The target is a DUF1018 domain-containing protein: MISTRQLKILQSLLVRRFNDREARLAFLSSLVCRELGSSKELTEDEAFKVLDWLGYNYSNEAYFDSHSTQHLSILAKCHELGWVHEATPRIPDLQRLGRWLLSKKCPVQKPLKEMTSKEVSKVIGALEKIIEKRYEKK

The starting binder is a nanobody, numbered sequentially along its chain: QVQLQESGGGLVQAGGSLRLSCAASGTISNILADGWYRQAPGKEREFVATIASDGRTGYADSVKGRFTISRDNAKNTVYLQMNSLKPEDTAVYYCAVIDYSRRLEMYWGQGTQVTVSS

Predicted structure:
Amino acid sequence: MISTRQLKILQSLLVRRFNDREARLAFLSSLVCRELGSSKELTEDEAFKVLDWLGYNYSNEAYFDSHSTQHLSILAKCHELGWVHEATPRIPDLQRLGRWLLSKKCPVQKPLKEMTSKEVSKVIGALEKIIEKRYEKK
Amino acid sequence: QVQLQESGGGLVQAGGSLRLSCAASGTISNILADGWYRQAPGKEREFVATIASDGRTGYADSVKGRFTISRDNAKNTVYLQMNSLKPEDTAVYYCAVIDYSRRLEMYWGQGTQVTVSS
Repeated sequence: MISTRQLKILQSLLVRRFNDREARLAFLSSLVCRELGSSKELTEDEAFKVLDWLGYNYSNEAYFDSHSTQHLSILAKCHELGWVHEATPRIPDLQRLGRWLLSKKCPVQKPLKEMTSKEVSKVIGALEKIIEKRYEKK
Repeated sequence: QVQLQESGGGLVQAGGSLRLSCAASGTISNILADGWYRQAPGKEREFVATIASDGRTGYADSVKGRFTISRDNAKNTVYLQMNSLKPEDTAVYYCAVIDYSRRLEMYWGQGTQVTVSS
């Protein structure tokens, strides 16, 4: 189902575009081809497609503090995962990181800059597990 | 811009059939979905049916098996075939289109009255 952070962003964007709940639900129901009683009924994949159509800038979730060694560790893990820009591979792809931060695979459902040190540690651990699984292939 | 015109509404006896049409005018290059909604007096507008650009369809539970949505791309027209009509189906029926020719926009028609007598 839709993640907590996806839902918060989606509701904020829809309120800006549509005056009332009825109009917002009509828009969503038409896009996903089924009757919705609430935006909470969206799947994670449907929510990503809607956010893509609404033009959400996923890098908003991934803005980081360059003085935080923990944030820099997350960026290093993006490099290990290949989450980098094709034209400038030294630069992490903050859109790709931001999209992952919105997913249910991320243990913390908030923007990176709003996370506590403990929360960032959970994110680092989750990324380490993804990297570990890649290297378990022979 | 997309402009929508509904037609085919009217008075029909219970058990009867009607076919609503929604003709779209203007340049339509990125239609994501078309749909039908209805609003009875004193009630909120409710979902009836939708058809996506890839052909997927969806229906409200209250109309499944009785209503069929279809699209004629050559005419830029969406149809709602309504069979086995009930007095509860009495409402103004609105068509809607989601288009992404420039920005993601939802357009509504003016509505057409459907009245089902017992």

All structures and shifts in binding described here are computed predictions, with nothing measured at the bench.

Trial 1 changes the binder's Met106 to Phe. This CDR3 methionine rests against Ala26 and Phe27 on a target helix. Predicted affinity falls sharply. The model cannot place the variant reliably, so there are no new contacts to read, but a rigid ring may fit poorly where a flexible chain can bend to follow the helix.

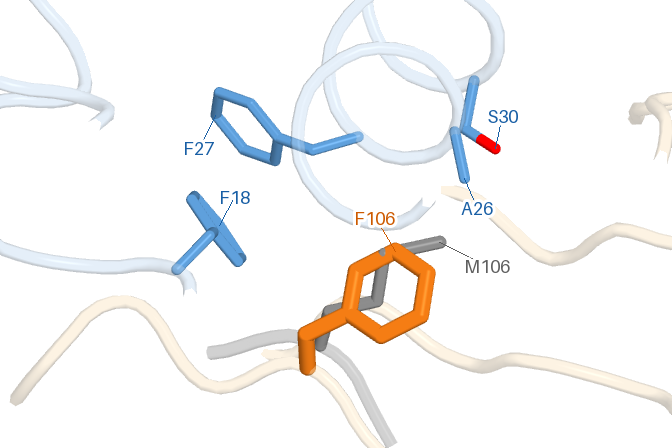
Met106 to Phe beside target Ala26 and Phe27, with the old side chain gray, the new one orange and target residues blue. These views use one predicted model apiece and draw its polar contacts as dashes; the discussion ignores those that don't recur across predictions.

Trial 2 changes Ala52 to Asn in CDR2, where the alanine only grazes target Cys33. The variant scores far below the baseline, which is still the starting design. No dependable complex emerges. Asparagine is larger and more polar than alanine, and in these surroundings it may not repay the cost of shedding its water.

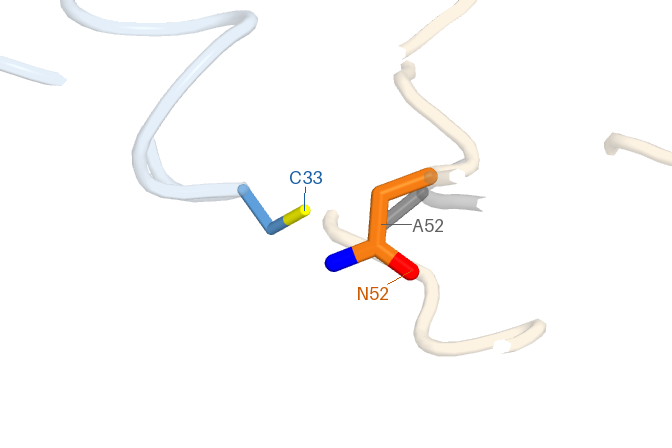
Ala52 to Asn beside target Cys33.

Trial 3 combines Thr50 to Ser and Gly58 to Phe in CDR2 with Leu104 to Tyr in CDR3. Thr50 hydrogen-bonds to the backbone of target Ser30 and leans on Cys33, which Gly58 just brushes. Leu104 lies against target Phe27 and Trp53, while its backbone bonds to Arg17. Computed binding goes down steeply, and the binder's position becomes uncertain. The new rings could crowd the interface, though no single change can be blamed.

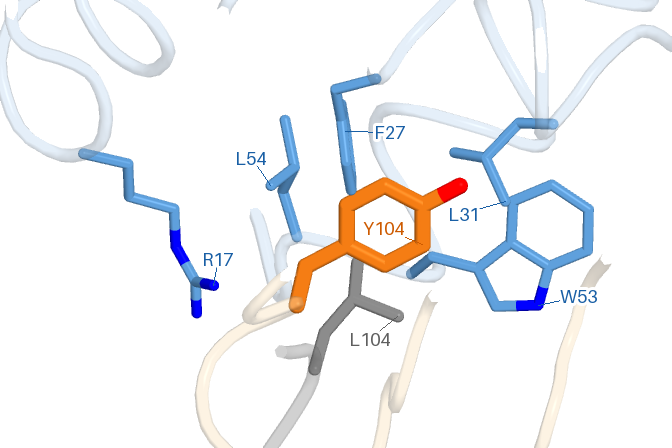
Leu104 to Tyr, overlaid on the baseline pose, near target Arg17, Phe27 and Trp53.

Trial 4 changes Ile98 to Met, at a CDR3 position nestled against target Phe27, Ser30 and Leu31. By the model, this variant is much less likely to bind, and it has no trustworthy placement. Both residues are hydrophobic, which suggests that the compact, branched shape of isoleucine matters here.

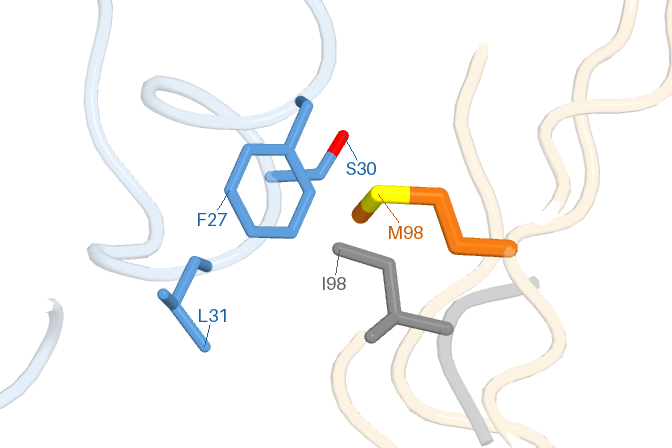
Ile98 to Met against target Phe27, Ser30 and Leu31.

Trial 5 takes Ala33 to Asp in CDR1, replacing a small residue that sits against target Ser30. Predicted affinity drops a long way. The model offers no reliable arrangement, but a plausible cause is that a charged carboxylate is costly to bury in a space suited to a methyl group.

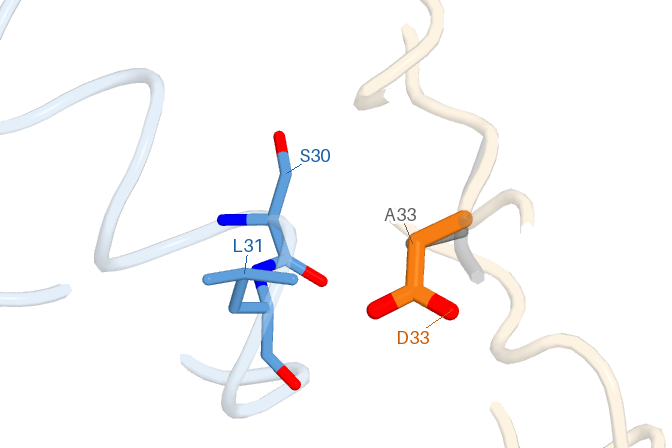
Ala33 to Asp, overlaid on the baseline pose, near target Ser30 and Leu31.

Trial 6 joins Leu32 to Arg in CDR1 with Ile98 to Leu and Arg103 to Gly in CDR3. Leu32 covers target Leu31 and Trp53, Ile98 meets target Phe27, Ser30 and Leu31, and Arg103 sits near another positive charge, target Arg17. The combination scores far below the baseline, with no clear binding geometry. Any relief of charge repulsion is probably outweighed by disturbed hydrophobic packing or a looser loop.

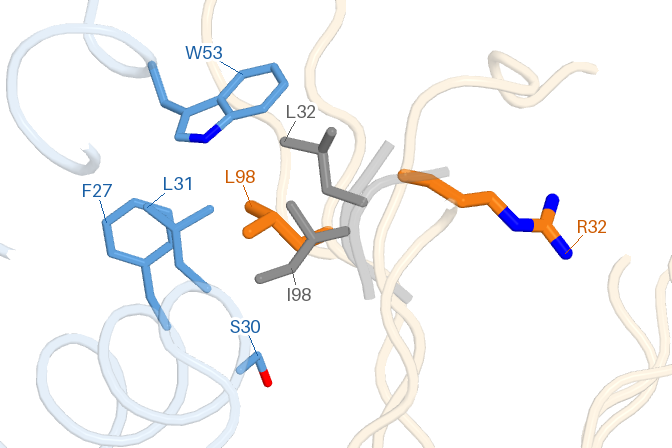
Ile98 to Leu and Leu32 to Arg near target Phe27, Ser30, Leu31 and Trp53.

Trial 7 makes the Ile98 to Leu change alone, against the same target patch of Phe27, Ser30 and Leu31. Computed binding goes down, and the model is again unsure where the binder sits. Leucine has the same atoms as isoleucine but branches one carbon farther out. Together with the methionine result, this points to a site that selects for shape as well as hydrophobicity.

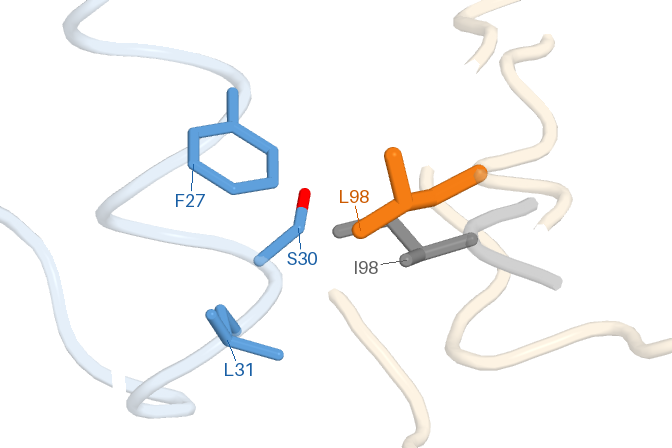
Ile98 to Leu against target Phe27, Ser30 and Leu31.

Trial 8 brings together Leu32 to Asp, Thr50 to Ile and Thr57 to Arg. Leu32 contacts target Leu31 and Trp53, Thr50 bonds to the target's Ser30 backbone and meets Cys33, and Thr57 in CDR2 only skims that cysteine. The model finds the result far less likely to bind and cannot settle on a complex. A charge on a hydrophobic patch and the loss of a bonding hydroxyl are both reasonable suspects.

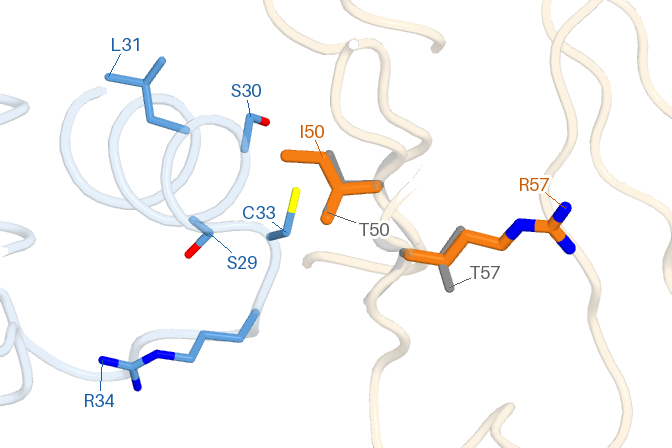
Thr50 to Ile and Thr57 to Arg, overlaid on the baseline pose, near target Ser30, Cys33 and Arg34.

Trial 9 changes Thr50 to Ser, Gly58 to Arg and Arg103 to Asn. Thr50 engages target Ser30 and Cys33, Gly58 lies at the edge of that cysteine, and Arg103 is close to target Arg17. Predicted affinity falls heavily, leaving the starting design as the baseline. No reliable contacts can be read. As in trial 3, Thr50 loses its methyl while position 58 gains bulk, and either could be responsible.

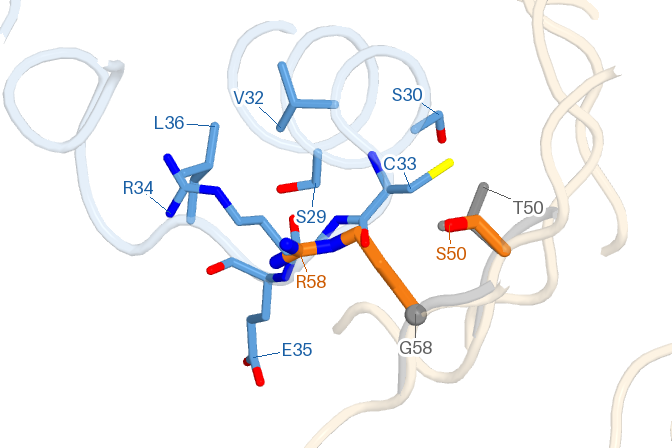
Thr50 to Ser and Gly58 to Arg, overlaid on the baseline pose, near target Ser30, Cys33, Arg34 and Glu35.

Trial 10 changes Thr57 to Tyr, where the threonine makes only glancing contact with target Cys33. Computed binding goes up, and this variant becomes the baseline. The tyrosine itself still hardly touches Cys33. Elsewhere, binder Arg56 gains a hydrogen bond to the backbone of target Leu31, and binder Leu104 reaches target Leu54. The benefit therefore looks indirect, perhaps through a small shift in how the loops are seated.

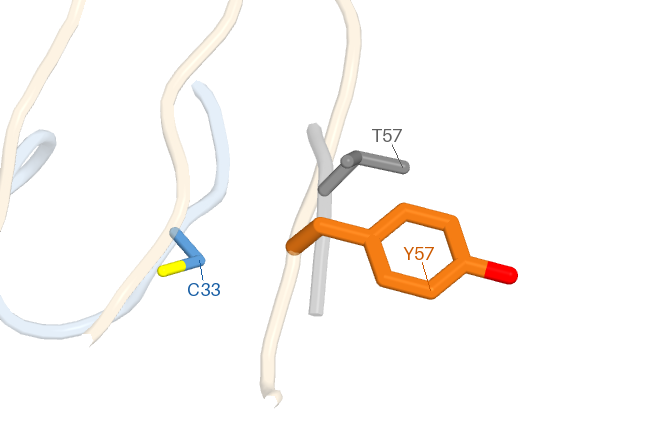
Thr57 to Tyr beside target Cys33.

Trial 11 repeats Ala52 to Asn, now with Tyr57 present and the alanine still just brushing target Cys33. It scores below the baseline and is not kept. Asn52 bonds to the backbone of target Leu31 and presses on Cys33, while binder Tyr100 meets target Trp53 and the binder's Arg103 backbone bonds to target Arg17. However, binder Ile98 loses touch with target Ser30. These mostly favorable contacts do not explain the decline, so a richer contact pattern is no guarantee of better predicted binding.

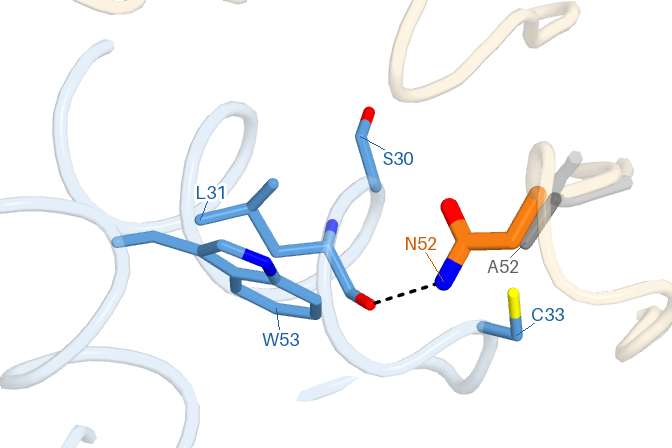
Ala52 to Asn near target Ser30, Leu31, Cys33 and Trp53.

Trial 12 combines Ile51 to Pro, Tyr57 to Lys and Leu104 to Thr. The two CDR2 residues lightly touch target Cys33, while Leu104 lies on target Phe27, Trp53 and Leu54 and bonds through its backbone to Arg17. Predicted affinity plunges, and no convincing complex is found. Proline may distort the strand, lysine displaces a helpful tyrosine, and threonine offers less hydrophobic surface, but their effects cannot be separated.

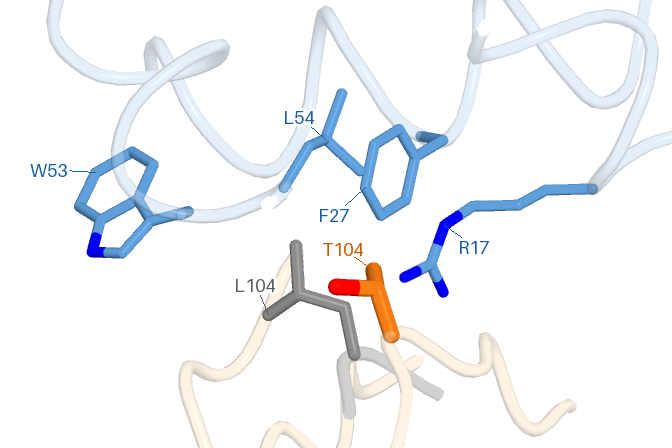
Leu104 to Thr, overlaid on the baseline pose, near target Arg17, Phe27, Trp53 and Leu54.

Trial 13 shortens Leu32 to Val, where the leucine spans target Leu31 and Trp53. Computed binding is essentially unchanged, so the baseline keeps its leucine. Val32 holds on to Trp53 but lets go of Leu31, and binder Leu104 trades target Leu54 for Leu31. One hydrophobic residue seems able to cover for the other.

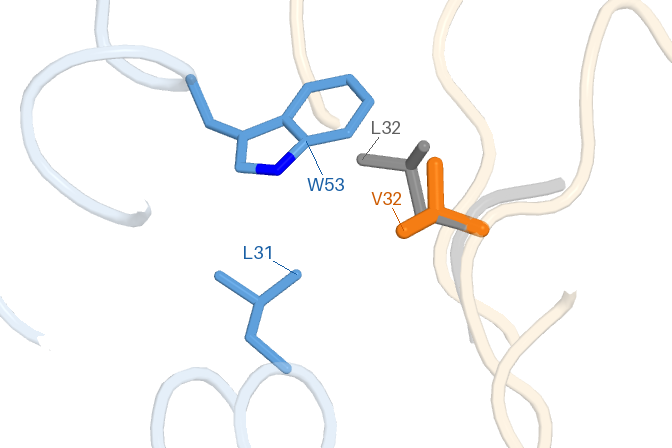
Leu32 to Val beside target Leu31 and Trp53.

Trial 14 groups Leu32 to Val, Ala52 to Asn and Arg56 to Lys. Leu32 rests on target Leu31 and Trp53, and Ala52 grazes target Cys33. Arg56, in CDR2, lies against that cysteine and bonds to the target's Leu31 backbone. The variant scores above the baseline, and all three changes are carried forward.

Asn52 now makes the bond to the Leu31 backbone and contacts Cys33 and Trp53, while Lys56 scarcely reaches Cys33 and Val32 keeps only Trp53. Binder Ala33 picks up target Leu31, and binder Phe47 meets Cys33. Thr50 regains a bond to the target's Ser30 backbone but leaves Cys33, and binder Ile98 leaves Ser30. Since Asn52 alone lowered predicted affinity twice, it may help only once Arg56 stops competing for the same stretch of backbone, although this trial isolates none of the changes.

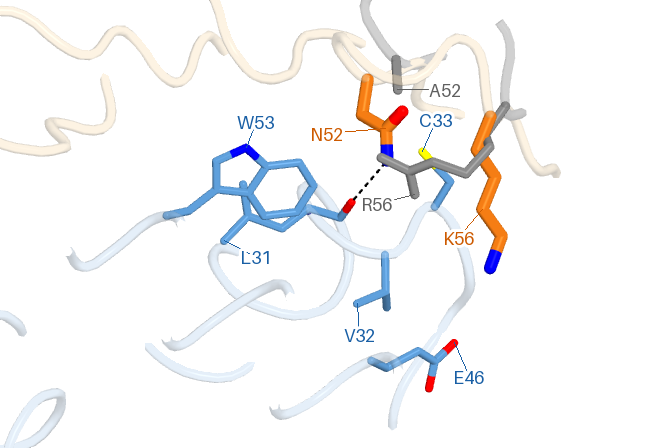
Arg56 to Lys and Ala52 to Asn near target Leu31, Val32, Cys33, Glu46 and Trp53.

Trial 15 changes the binder's Ser29 to Phe, at a CDR1 position with no lasting contact with the target. Predicted affinity holds level, and the serine stays. The phenylalanine finds no steady partner either, so its ring probably lies outside the interface.

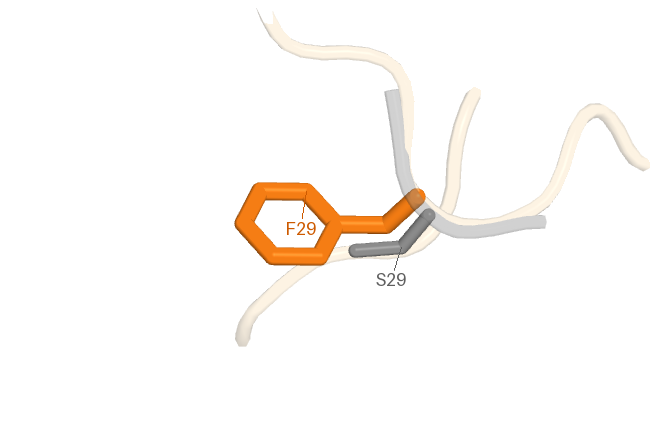
Ser29 to Phe in the binder, with no target residue near enough to draw.

Trial 16 changes Asp99 to Gly in CDR3, where the aspartate has no consistent target contact. By the model, the variant is more likely to bind, and it becomes the baseline. Gly99 also stays clear of the target, but its neighbor Tyr100 gains a hydrogen bond to the backbone of target Trp53. The backbone of binder Arg45 loses its bond to target Glu22. Glycine's flexibility, or the removal of a charge, may let the loop present Tyr100 more favorably.

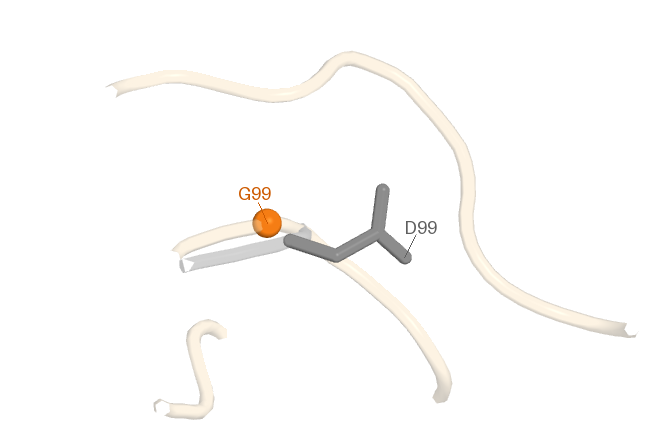
Asp99 to Gly in the binder, with no target residue within drawing range.

Trial 17 changes Thr50 to Ile. In this baseline the threonine sits against target Ser30 and hydrogen-bonds to its backbone. Computed binding goes down sharply, and the change is dropped. The variant has no dependable placement. Isoleucine keeps threonine's branching but swaps the hydroxyl for a larger nonpolar group, so it probably both removes the bond and crowds the helix.

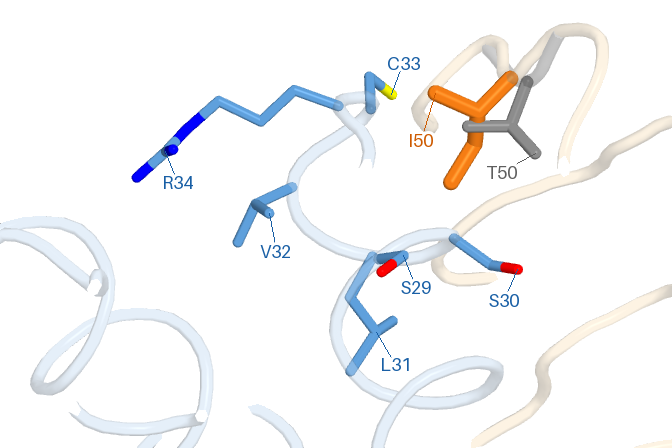
Thr50 to Ile, overlaid on the baseline pose, near target Ser29, Ser30, Leu31 and Cys33.

The best design is the one from trial 16, which scores far above the start and has a confidently predicted interface. It carries Leu32 to Val, Ala52 to Asn, Arg56 to Lys, Thr57 to Tyr and Asp99 to Gly: QVQLQESGGGLVQAGGSLRLSCAASGTISNIVADGWYRQAPGKEREFVATINSDGKYGYADSVKGRFTISRDNAKNTVYLQMNSLKPEDTAVYYCAVIGYSRRLEMYWGQGTQVTVSS

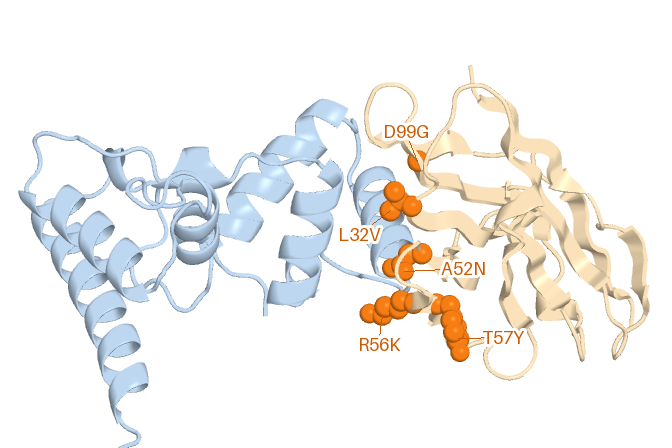
The whole final complex, with the target pale blue, the binder pale orange and the side chains that differ from the start as orange spheres.

The predictions favor a binder that covers the target's helical patch of Ala26, Phe27, Leu31, Trp53 and Leu54 with well-fitted hydrophobic side chains. The clearest preferences are isoleucine at binder position 98, methionine over phenylalanine at 106, and alanine over aspartate at 33. Position 32 accepts leucine or valine. Leu104 is well placed, though it is only ever replaced alongside other changes. The binder's framework also contributes in the model, untested by any change: Tyr37 and Trp108 meet target Ala26, and Phe47 covers target Ser29 and the loop from Cys33 to Glu35.

Around that patch, the predictions favor polar groups that reach the target's backbone. Binder Thr50 bonds to target Ser30, and likewise Asn52 to Leu31, Lys56 to Val32 and Tyr100 to Trp53. In the final model, binder Asp54 and Lys56 also form salt bridges with target Lys49 and Glu46, respectively. Tyr57 and Gly99 appear to help indirectly, while Asn52 is favored only in the company of the binder's Val32 and Lys56. By these predictions, a design should avoid reshaping Ile98, putting a phenyl ring at 106, burying a charge against the helix, or replacing the hydroxyl of Thr50 with hydrophobic bulk.